# Side-chain choices in a minibinder for a RelE-family toxin

The target is the RelE-family toxin component of a toxin-antitoxin system from Actinomycetes.

Target sequence: MIRGFGFHPEARAEFFADVEWYDERELGVGARFEIAVREAIDAAVDSPDSWGVWPGWERSPAVRSKRVNGFPYRVVYFVTGEQLAVVAIAYAKRRPGYWRERINP

Starting minibinder sequence: PPSMDEILAAGQQLLDDVLKGRISKATAERQYNEIHGQAAKVADLATDEQSAELARVMRRVPKNAKLDPNLSFRMAAMLDEGKKARQ

Computed backbone of the complex, before any changes:
Amino acid sequence: MIRGFGFHPEARAEFFADVEWYDERELGVGARFEIAVREAIDAAVDSPDSWGVWPGWERSPAVRSKRVNGFPYRVVYFVTGEQLAVVAIAYAKRRPGYWRERINP
Amino acid sequence: PPSMDEILAAGQQLLDDVLKGRISKATAERQYNEIHGQAAKVADLATDEQSAELARVMRRVPKNAKLDPNLSFRMAAMLDEGKKARQ
């Protein structure tokens, strides 16, 4: 059973930058994004194997993503022990797999 | 318990202390958690504008003090529950 989750430092930076970007656009949208991100993480924690494997990812550990509802982002994660490791809050138009180096062999 | 305006002022002061390097990480986390607990008691009485402004100010505390993003998630959820209670 997954007992918790953690952020890679660069995923943490992405999260805060994106929330700030939405806050600057419209009052309350940053908060909605933040809640949607947490719900995606919770869904991954609750059912870590239920979400799609990153396309073309054939190496260990398995890397999966969960859509952030209402926003063009995915929570990219893998499981290590009983922890879910968030490696990216990936904007849909970023280069696919730009986070690869965050997963240490 | 303090009003939402008083809580917002405390949040603004905490952020200022963090940005100016006047406060340790441990103290910032403690004051953050104090503000969270106070806000939780009155979140259903806040206006949407007060809640959004507190969230905006307080998100910058863990960012700049290098605290766990989970603090921000919890505060956002608490404020959202307050908003739902008002509707």
């Amino acid at each position: 059973m997954i007992r918790g989750f953690g952020f890679h430092p660069e995923a943490r930076a992405e999260f805060f930058a994106d929330v700030e970007w939405y806050d600057e656009r419209e009052l309350g949208v940053g908060a909605r994004f933040e809640i949607a991100v947490r719900e995606a993480i919770d869904a991954a924690v609750d059912s870590p194997d239920s979400w799609g494997v990153w396309p073309g990812w054939e190496r260990s550990p398995a890397v999966r993503s969960k859509r952030v509802n209402g926003f063009p982002y995915r929570v990219v994660y893998f499981v290590t022990g009983e922890q879910l490791a968030v490696v990216a809050i990936a904007y849909a138009k970023r280069r696919p797999g730009y986070w690869r180096e965050r997963i240490n062999p | 318990p303090p009003s939402m305006d008083e809580i917002l002022a405390a949040g603004q002061q905490l952020l200022d202390d963090v940005l100016k390097g006047r406060i340790s990480k441990a103290t910032a986390e403690r004051q953050y958690n104090e503000i969270h607990g106070q806000a939780a008691k009155v979140a259903d009485l806040a206006t949407d504008e007060q809640s959004a402004e507190l969230a905006r100010v307080m998100r910058r505390v863990p960012k700049n003090a290098k605290l766990d993003p989970n603090l921000s998630f919890r505060m956002a959820a608490m404020l959202d529950e307050g908003k739902k209670a008002r509707q």

Every structure and binding outcome described here comes from prediction, and none has been measured.

## Binder helix 4

Q: The starting design is the first parent, the design against which variants are compared until one improves on it. It has no reliable pose on the target, so the contacts of its Ala76, in helix 4, are unknown. What is the predicted net effect of A76F on binding?

A: A predicted net loss. The variant cannot be placed with confidence either, so no contacts explain why the large aromatic ring fares worse than a methyl group.

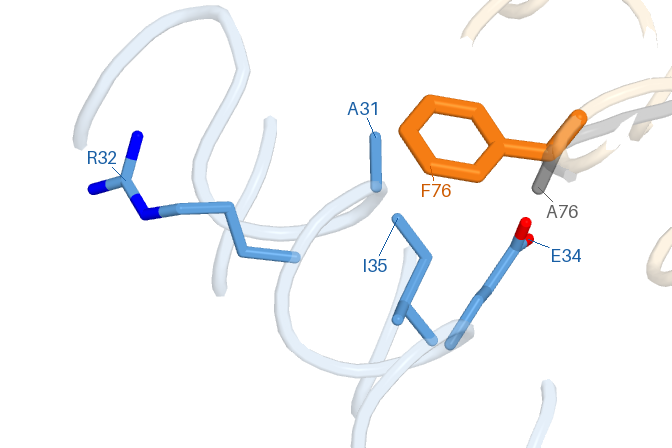
A76F near target Ala31, Arg32, Glu34 and Ile35, with the old side chain in gray, the new one in orange and target residues in blue. Throughout, dashed lines are the polar contacts of just the one model drawn; some don't hold up in repeat predictions, and the text doesn't count them.

Q: Binder Ser72, about a turn earlier in helix 4, also has no assignable contacts in the parent. A quick check on S72A: gain, loss or wash?

A: A computed loss. The substitution removes a hydroxyl group that could form hydrogen bonds, but the pose remains too uncertain to show whether that is the cause.

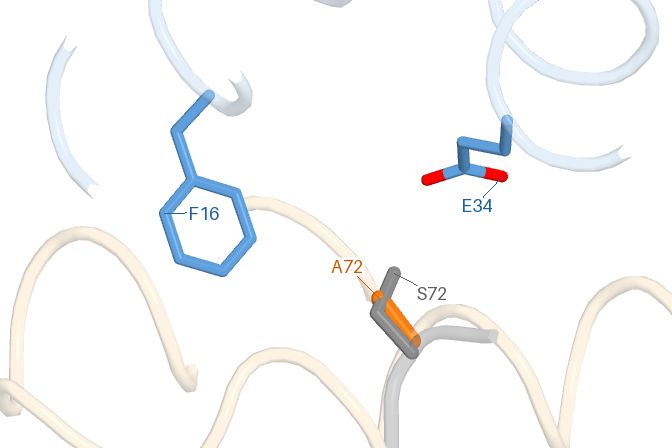
S72A, shown with target Phe16 and Glu34.

Q: S72H replaces the same serine with a larger, polar ring. Is it likely to harm binding?

A: Yes, it is predicted to be harmful. Again no dependable pose emerges. Histidine can form hydrogen bonds, so that ability alone seems insufficient to stand in for serine.

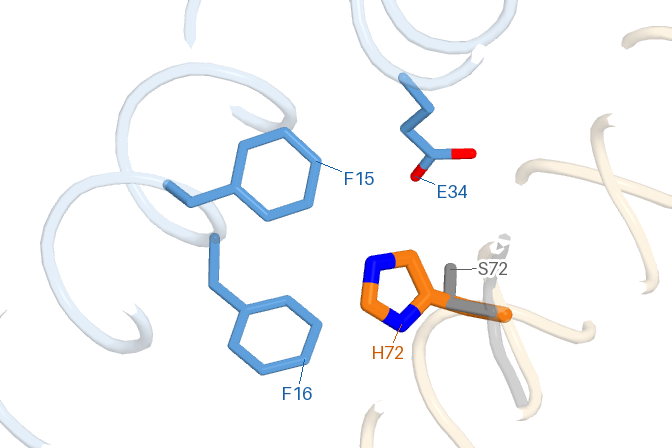
S72H, shown with target Phe15, Phe16 and Glu34.

Q: S72Y keeps a hydroxyl at this position but carries it on a long aromatic side chain. What net effect is expected?

A: A net loss in predicted binding, with the placement still unresolved. Alanine, histidine and tyrosine all rank below serine, which suggests a preference for a side chain that is both small and polar. Ser72 stays.

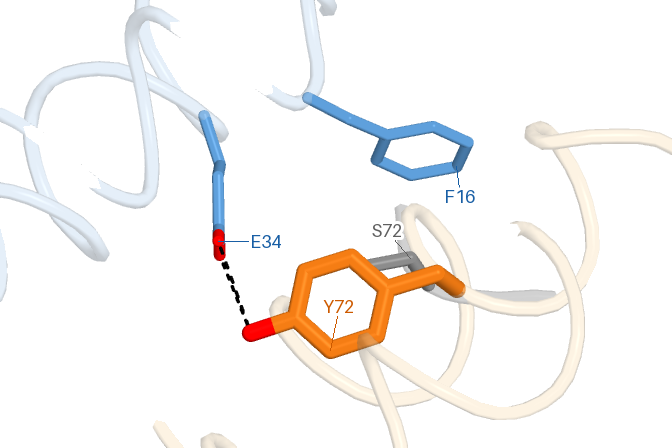
S72Y beside target Phe16 and Glu34.

## Around target Asp23 and Arg38

Q: Binder Arg56 lies in helix 3, and its partners in the uncertain parent complex are unknown. Is R56I a gain, a loss or a wash?

A: A large predicted gain. The binder now takes a well-defined pose, with Ile56 resting against target Asp23. Charge alone would favor arginine beside an aspartate, so the likely advantage lies in the fit of a shorter, less flexible, nonpolar side chain. R56I is carried forward in the new parent.

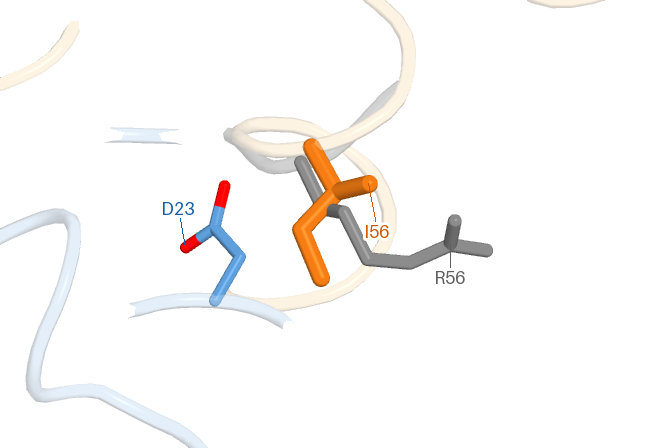
R56I next to target Asp23.

Q: In this parent, Asn70 of binder helix 4 forms a hydrogen bond with target Arg38. Is N70T likely to be harmful?

A: No, it is predicted to be about neutral. Thr70 gives up the bond to Arg38 and lies against target Phe5. One polar contact may have been traded for a nonpolar one of similar worth. The parent keeps Asn70.

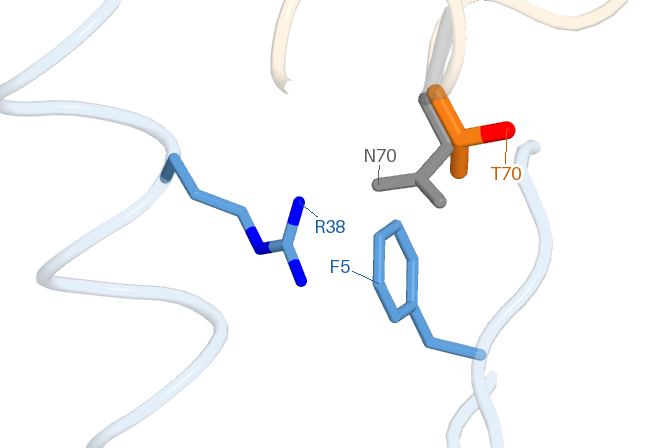
N70T with target Phe5 and Arg38.

## The surface at target Arg12 and Phe16

Q: Binder Pro62, in helix 3, touches target Phe16 and makes a hydrogen bond through its backbone to target Arg12. What is the net effect of altering the parent to give the P62V variant?

A: A large net gain in predicted binding. Val62 keeps both interactions. Elsewhere, binder Glu49 comes into contact with target Leu27, while binder Pro69 loses touch with Phe16.

Because the partners of position 62 are unchanged, they do not explain the gain. Proline lacks the backbone NH that helps hold a helix together, so valine may let helix 3 settle more favorably while still offering Phe16 a compact nonpolar surface. P62V joins R56I in the parent.

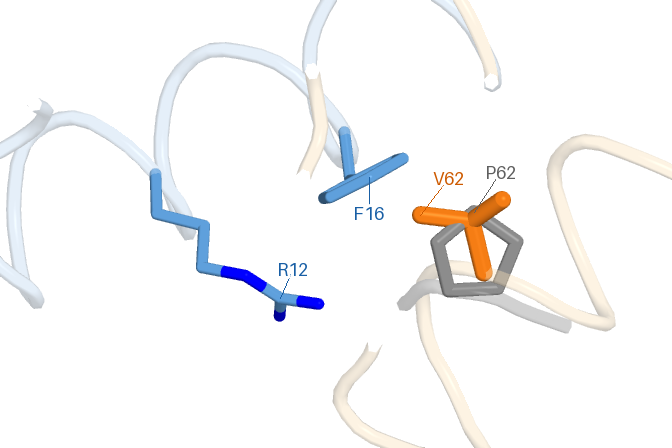
P62V with target Arg12 and Phe16.

Q: Binder Pro69, in helix 4, now sits against target Phe7 and Arg12. A quick check on P69I: gain, loss or wash?

A: A predicted gain. Ile69 keeps the contact with Phe7, leaves Arg12, and reaches target Phe15 and Phe16. Its branched hydrocarbon side chain probably fits among these aromatic rings better than proline does. The parent now carries R56I/P62V/P69I.

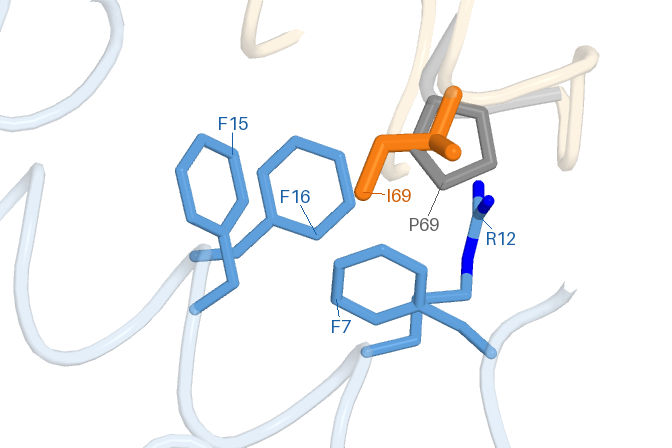
P69I among target Phe7, Arg12, Phe15 and Phe16.

## The target's aromatic patch

Q: Binder Phe73, in helix 4, nestles between the target's strands and helices. It touches Phe5 and Phe7 on the strands and Phe15, Glu34, Val37, Arg38 and Ile41 on the helices. Is F73W likely to harm binding?

A: Yes, modelled binding is weaker. Trp73 retains most of these neighbors and adds a hydrogen bond to the backbone of target Glu34. However, it loses Val37, and binder Asn70 loses a contact that it makes with target Phe5 in the current parent. The larger ring system probably fits the pocket less well, at a cost that the new hydrogen bond does not repay.

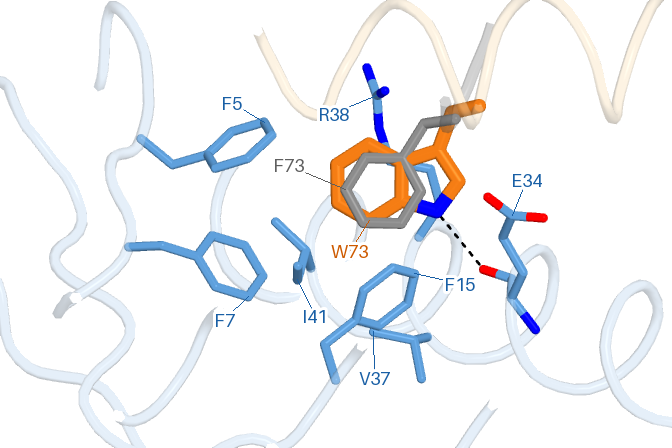
F73W surrounded by target Phe5, Phe7, Phe15, Glu34, Val37, Arg38 and Ile41.

Q: Binder Val62 leans on target Phe16, with its backbone hydrogen-bonded to target Arg12. What net effect does V62F have on the prediction?

A: A large net loss in computed binding. Phe62 touches both Arg12 and Phe16, but the backbone hydrogen bond is gone. In helix 4, binder Asn70 also parts from target Phe5, and binder Phe73 from target Val37. The bulky ring may shift the binder enough to disturb contacts well beyond its own position. Val62 is retained.

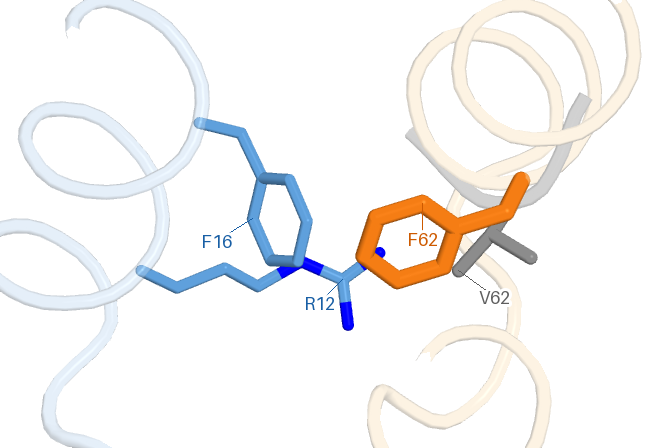
V62F beside target Arg12 and Phe16.

Q: F73N puts a small polar amide in place of the binder ring that sits among target Phe5, Phe7, Phe15 and their neighbors. Gain, loss or wash?

A: A large predicted loss. The binder no longer has a trustworthy pose, so no contacts can be assigned to Asn73. Asparagine would probably leave much of this largely nonpolar pocket empty, and burying an amide without suitable hydrogen-bond partners is costly.

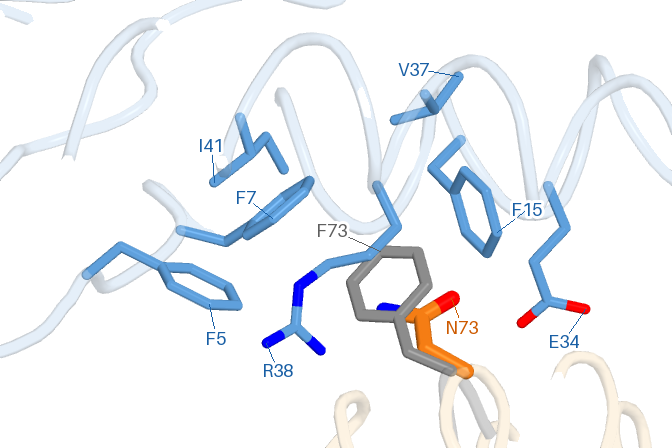
F73N, with the variant laid onto the parent's pose among target Phe5, Phe7, Phe15, Glu34, Val37, Arg38 and Ile41.

Q: F73L exchanges the same ring for a smaller side chain that is still hydrophobic. Is it likely to be harmful?

A: Yes, and the predicted harm is large. Leu73 still meets target Phe5, Phe15, Glu34 and Arg38, but no longer reaches Phe7, Val37 or Ile41. Its backbone gains a hydrogen bond to Glu34, and binder Ala77 picks up a contact with Arg38.

Hydrophobic character alone appears to be insufficient. With tryptophan, asparagine and leucine all ranking lower, the pocket seems matched to the size and flat shape of phenylalanine, and Phe73 stays.

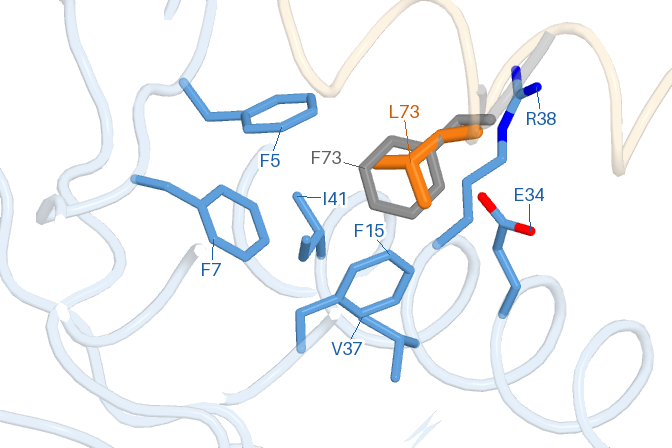
F73L with target Phe5, Phe7, Phe15, Glu34, Val37, Arg38 and Ile41.

## The binder loop near target Arg12

Q: Binder Lys66, in the loop between helices 3 and 4, only grazes target Arg12. What is the expected net effect of removing its side chain with K66G?

A: Essentially no net effect on predicted binding. Gly66 is also only in marginal contact with Arg12, which suggests that the lysine side chain adds little to the interface. The parent is unchanged.

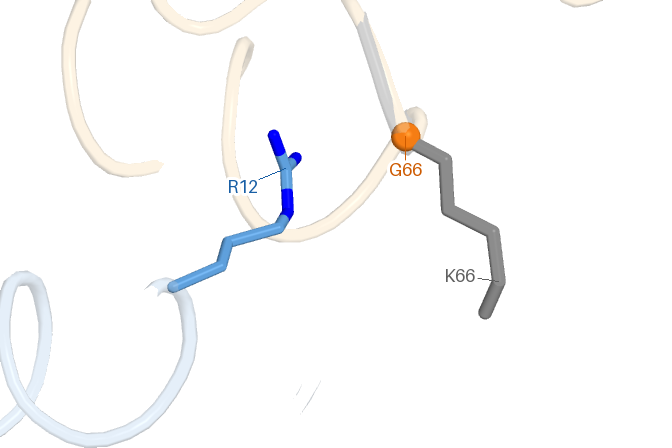
K66G near target Arg12.

## The target loop at Leu27

Q: Binder Glu49, in helix 3, rests on target Leu27, and E49K reverses its charge. Is that a gain, a loss or a wash?

A: A wash in the prediction. Lys49 keeps the contact with Leu27, and binder Glu53 now touches that leucine too. Glutamate and lysine can both present methylene groups to a nonpolar neighbor, which may be why the sign of the charge matters little. Glu49 remains.

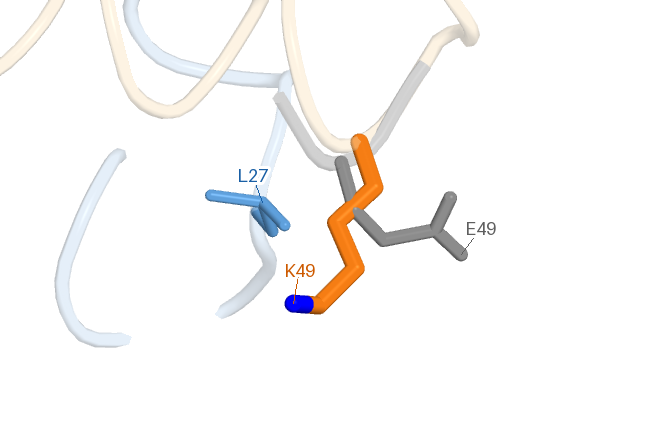
E49K next to target Leu27.

Q: Binder Ala52, a turn further along helix 3, also contacts target Leu27. Is A52G likely to hurt binding?

A: No, the computed effect is roughly neutral. Gly52 hardly reaches Leu27, so the contact made by the alanine methyl group appears to be a minor one. The parent keeps Ala52.

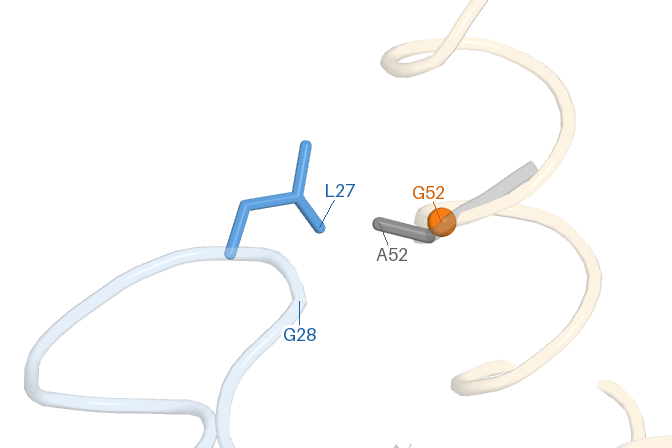
A52G beside target Leu27 and Gly28.

## Between target Phe7, Phe15 and Phe16

Q: Binder Ile69 lies against target Phe7, Phe15 and Phe16. What is the net effect of giving it an aromatic ring of its own through I69F?

A: A large net loss in predicted binding. Phe69 touches the same target residues, but binder Val62 loses its contact with Phe16. The ring may crowd a surface that positions 62 and 69 share. Since isoleucine also outranks the smaller proline, an intermediate size seems to suit this site.

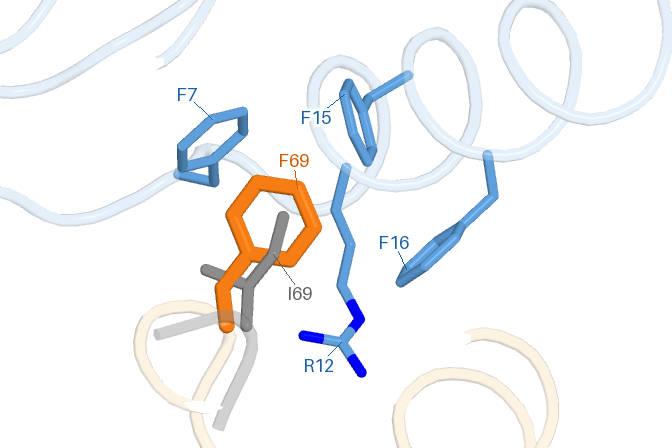
I69F with target Phe7, Arg12, Phe15 and Phe16.

## The whole interface

The best design in the series is R56I/P62V/P69I. It ranks far above the starting design in predicted binding, and its interface is modelled with confidence.

Its sequence: PPSMDEILAAGQQLLDDVLKGRISKATAERQYNEIHGQAAKVADLATDEQSAELAIVMRRVVKNAKLDINLSFRMAAMLDEGKKARQ

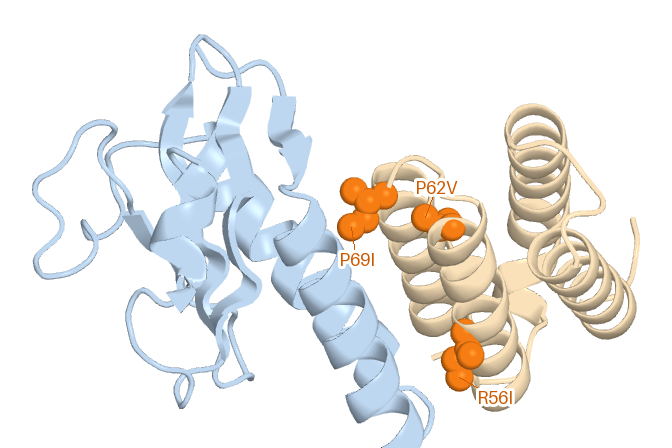
The whole R56I/P62V/P69I complex, with the target in pale blue, the binder in pale orange and the side chains that differ from the start as orange spheres.

The predictions favor a binder that covers this target's aromatic patch with closely sized nonpolar side chains. Binder Phe73 is the apparent anchor, filling the pocket lined by target Phe5, Phe7, Phe15, Glu34, Val37, Arg38 and Ile41. Compact branched residues are favored along the same face: isoleucine at binder position 69 against target Phe7, Phe15 and Phe16, valine at 62 against Phe16, and isoleucine at 56 beside Asp23.

Polar interactions border this core in the model. Binder Arg59 forms salt bridges with target Asp23 and Glu34, binder Lys63 pairs with target Glu20, and the backbones of binder Val62 and Leu67 hydrogen-bond to target Arg12. Positions 59, 63 and 67 are not varied, so their individual worth is unknown. Binder Ser72 hydrogen-bonds to target Glu34, and binder Ala76 sits against the same residue. Both outrank the alternatives tried, though only in designs whose poses are uncertain. Binder positions 49, 52 and 66 each tolerate the one substitution tested.

The predictions disfavor arginine at binder position 56, proline or phenylalanine at 62 and 69, and tryptophan, leucine or asparagine at 73. They favor keeping phenylalanine in the pocket and flanking it with modest aliphatic side chains, even where the target's many aromatic rings might seem to invite another.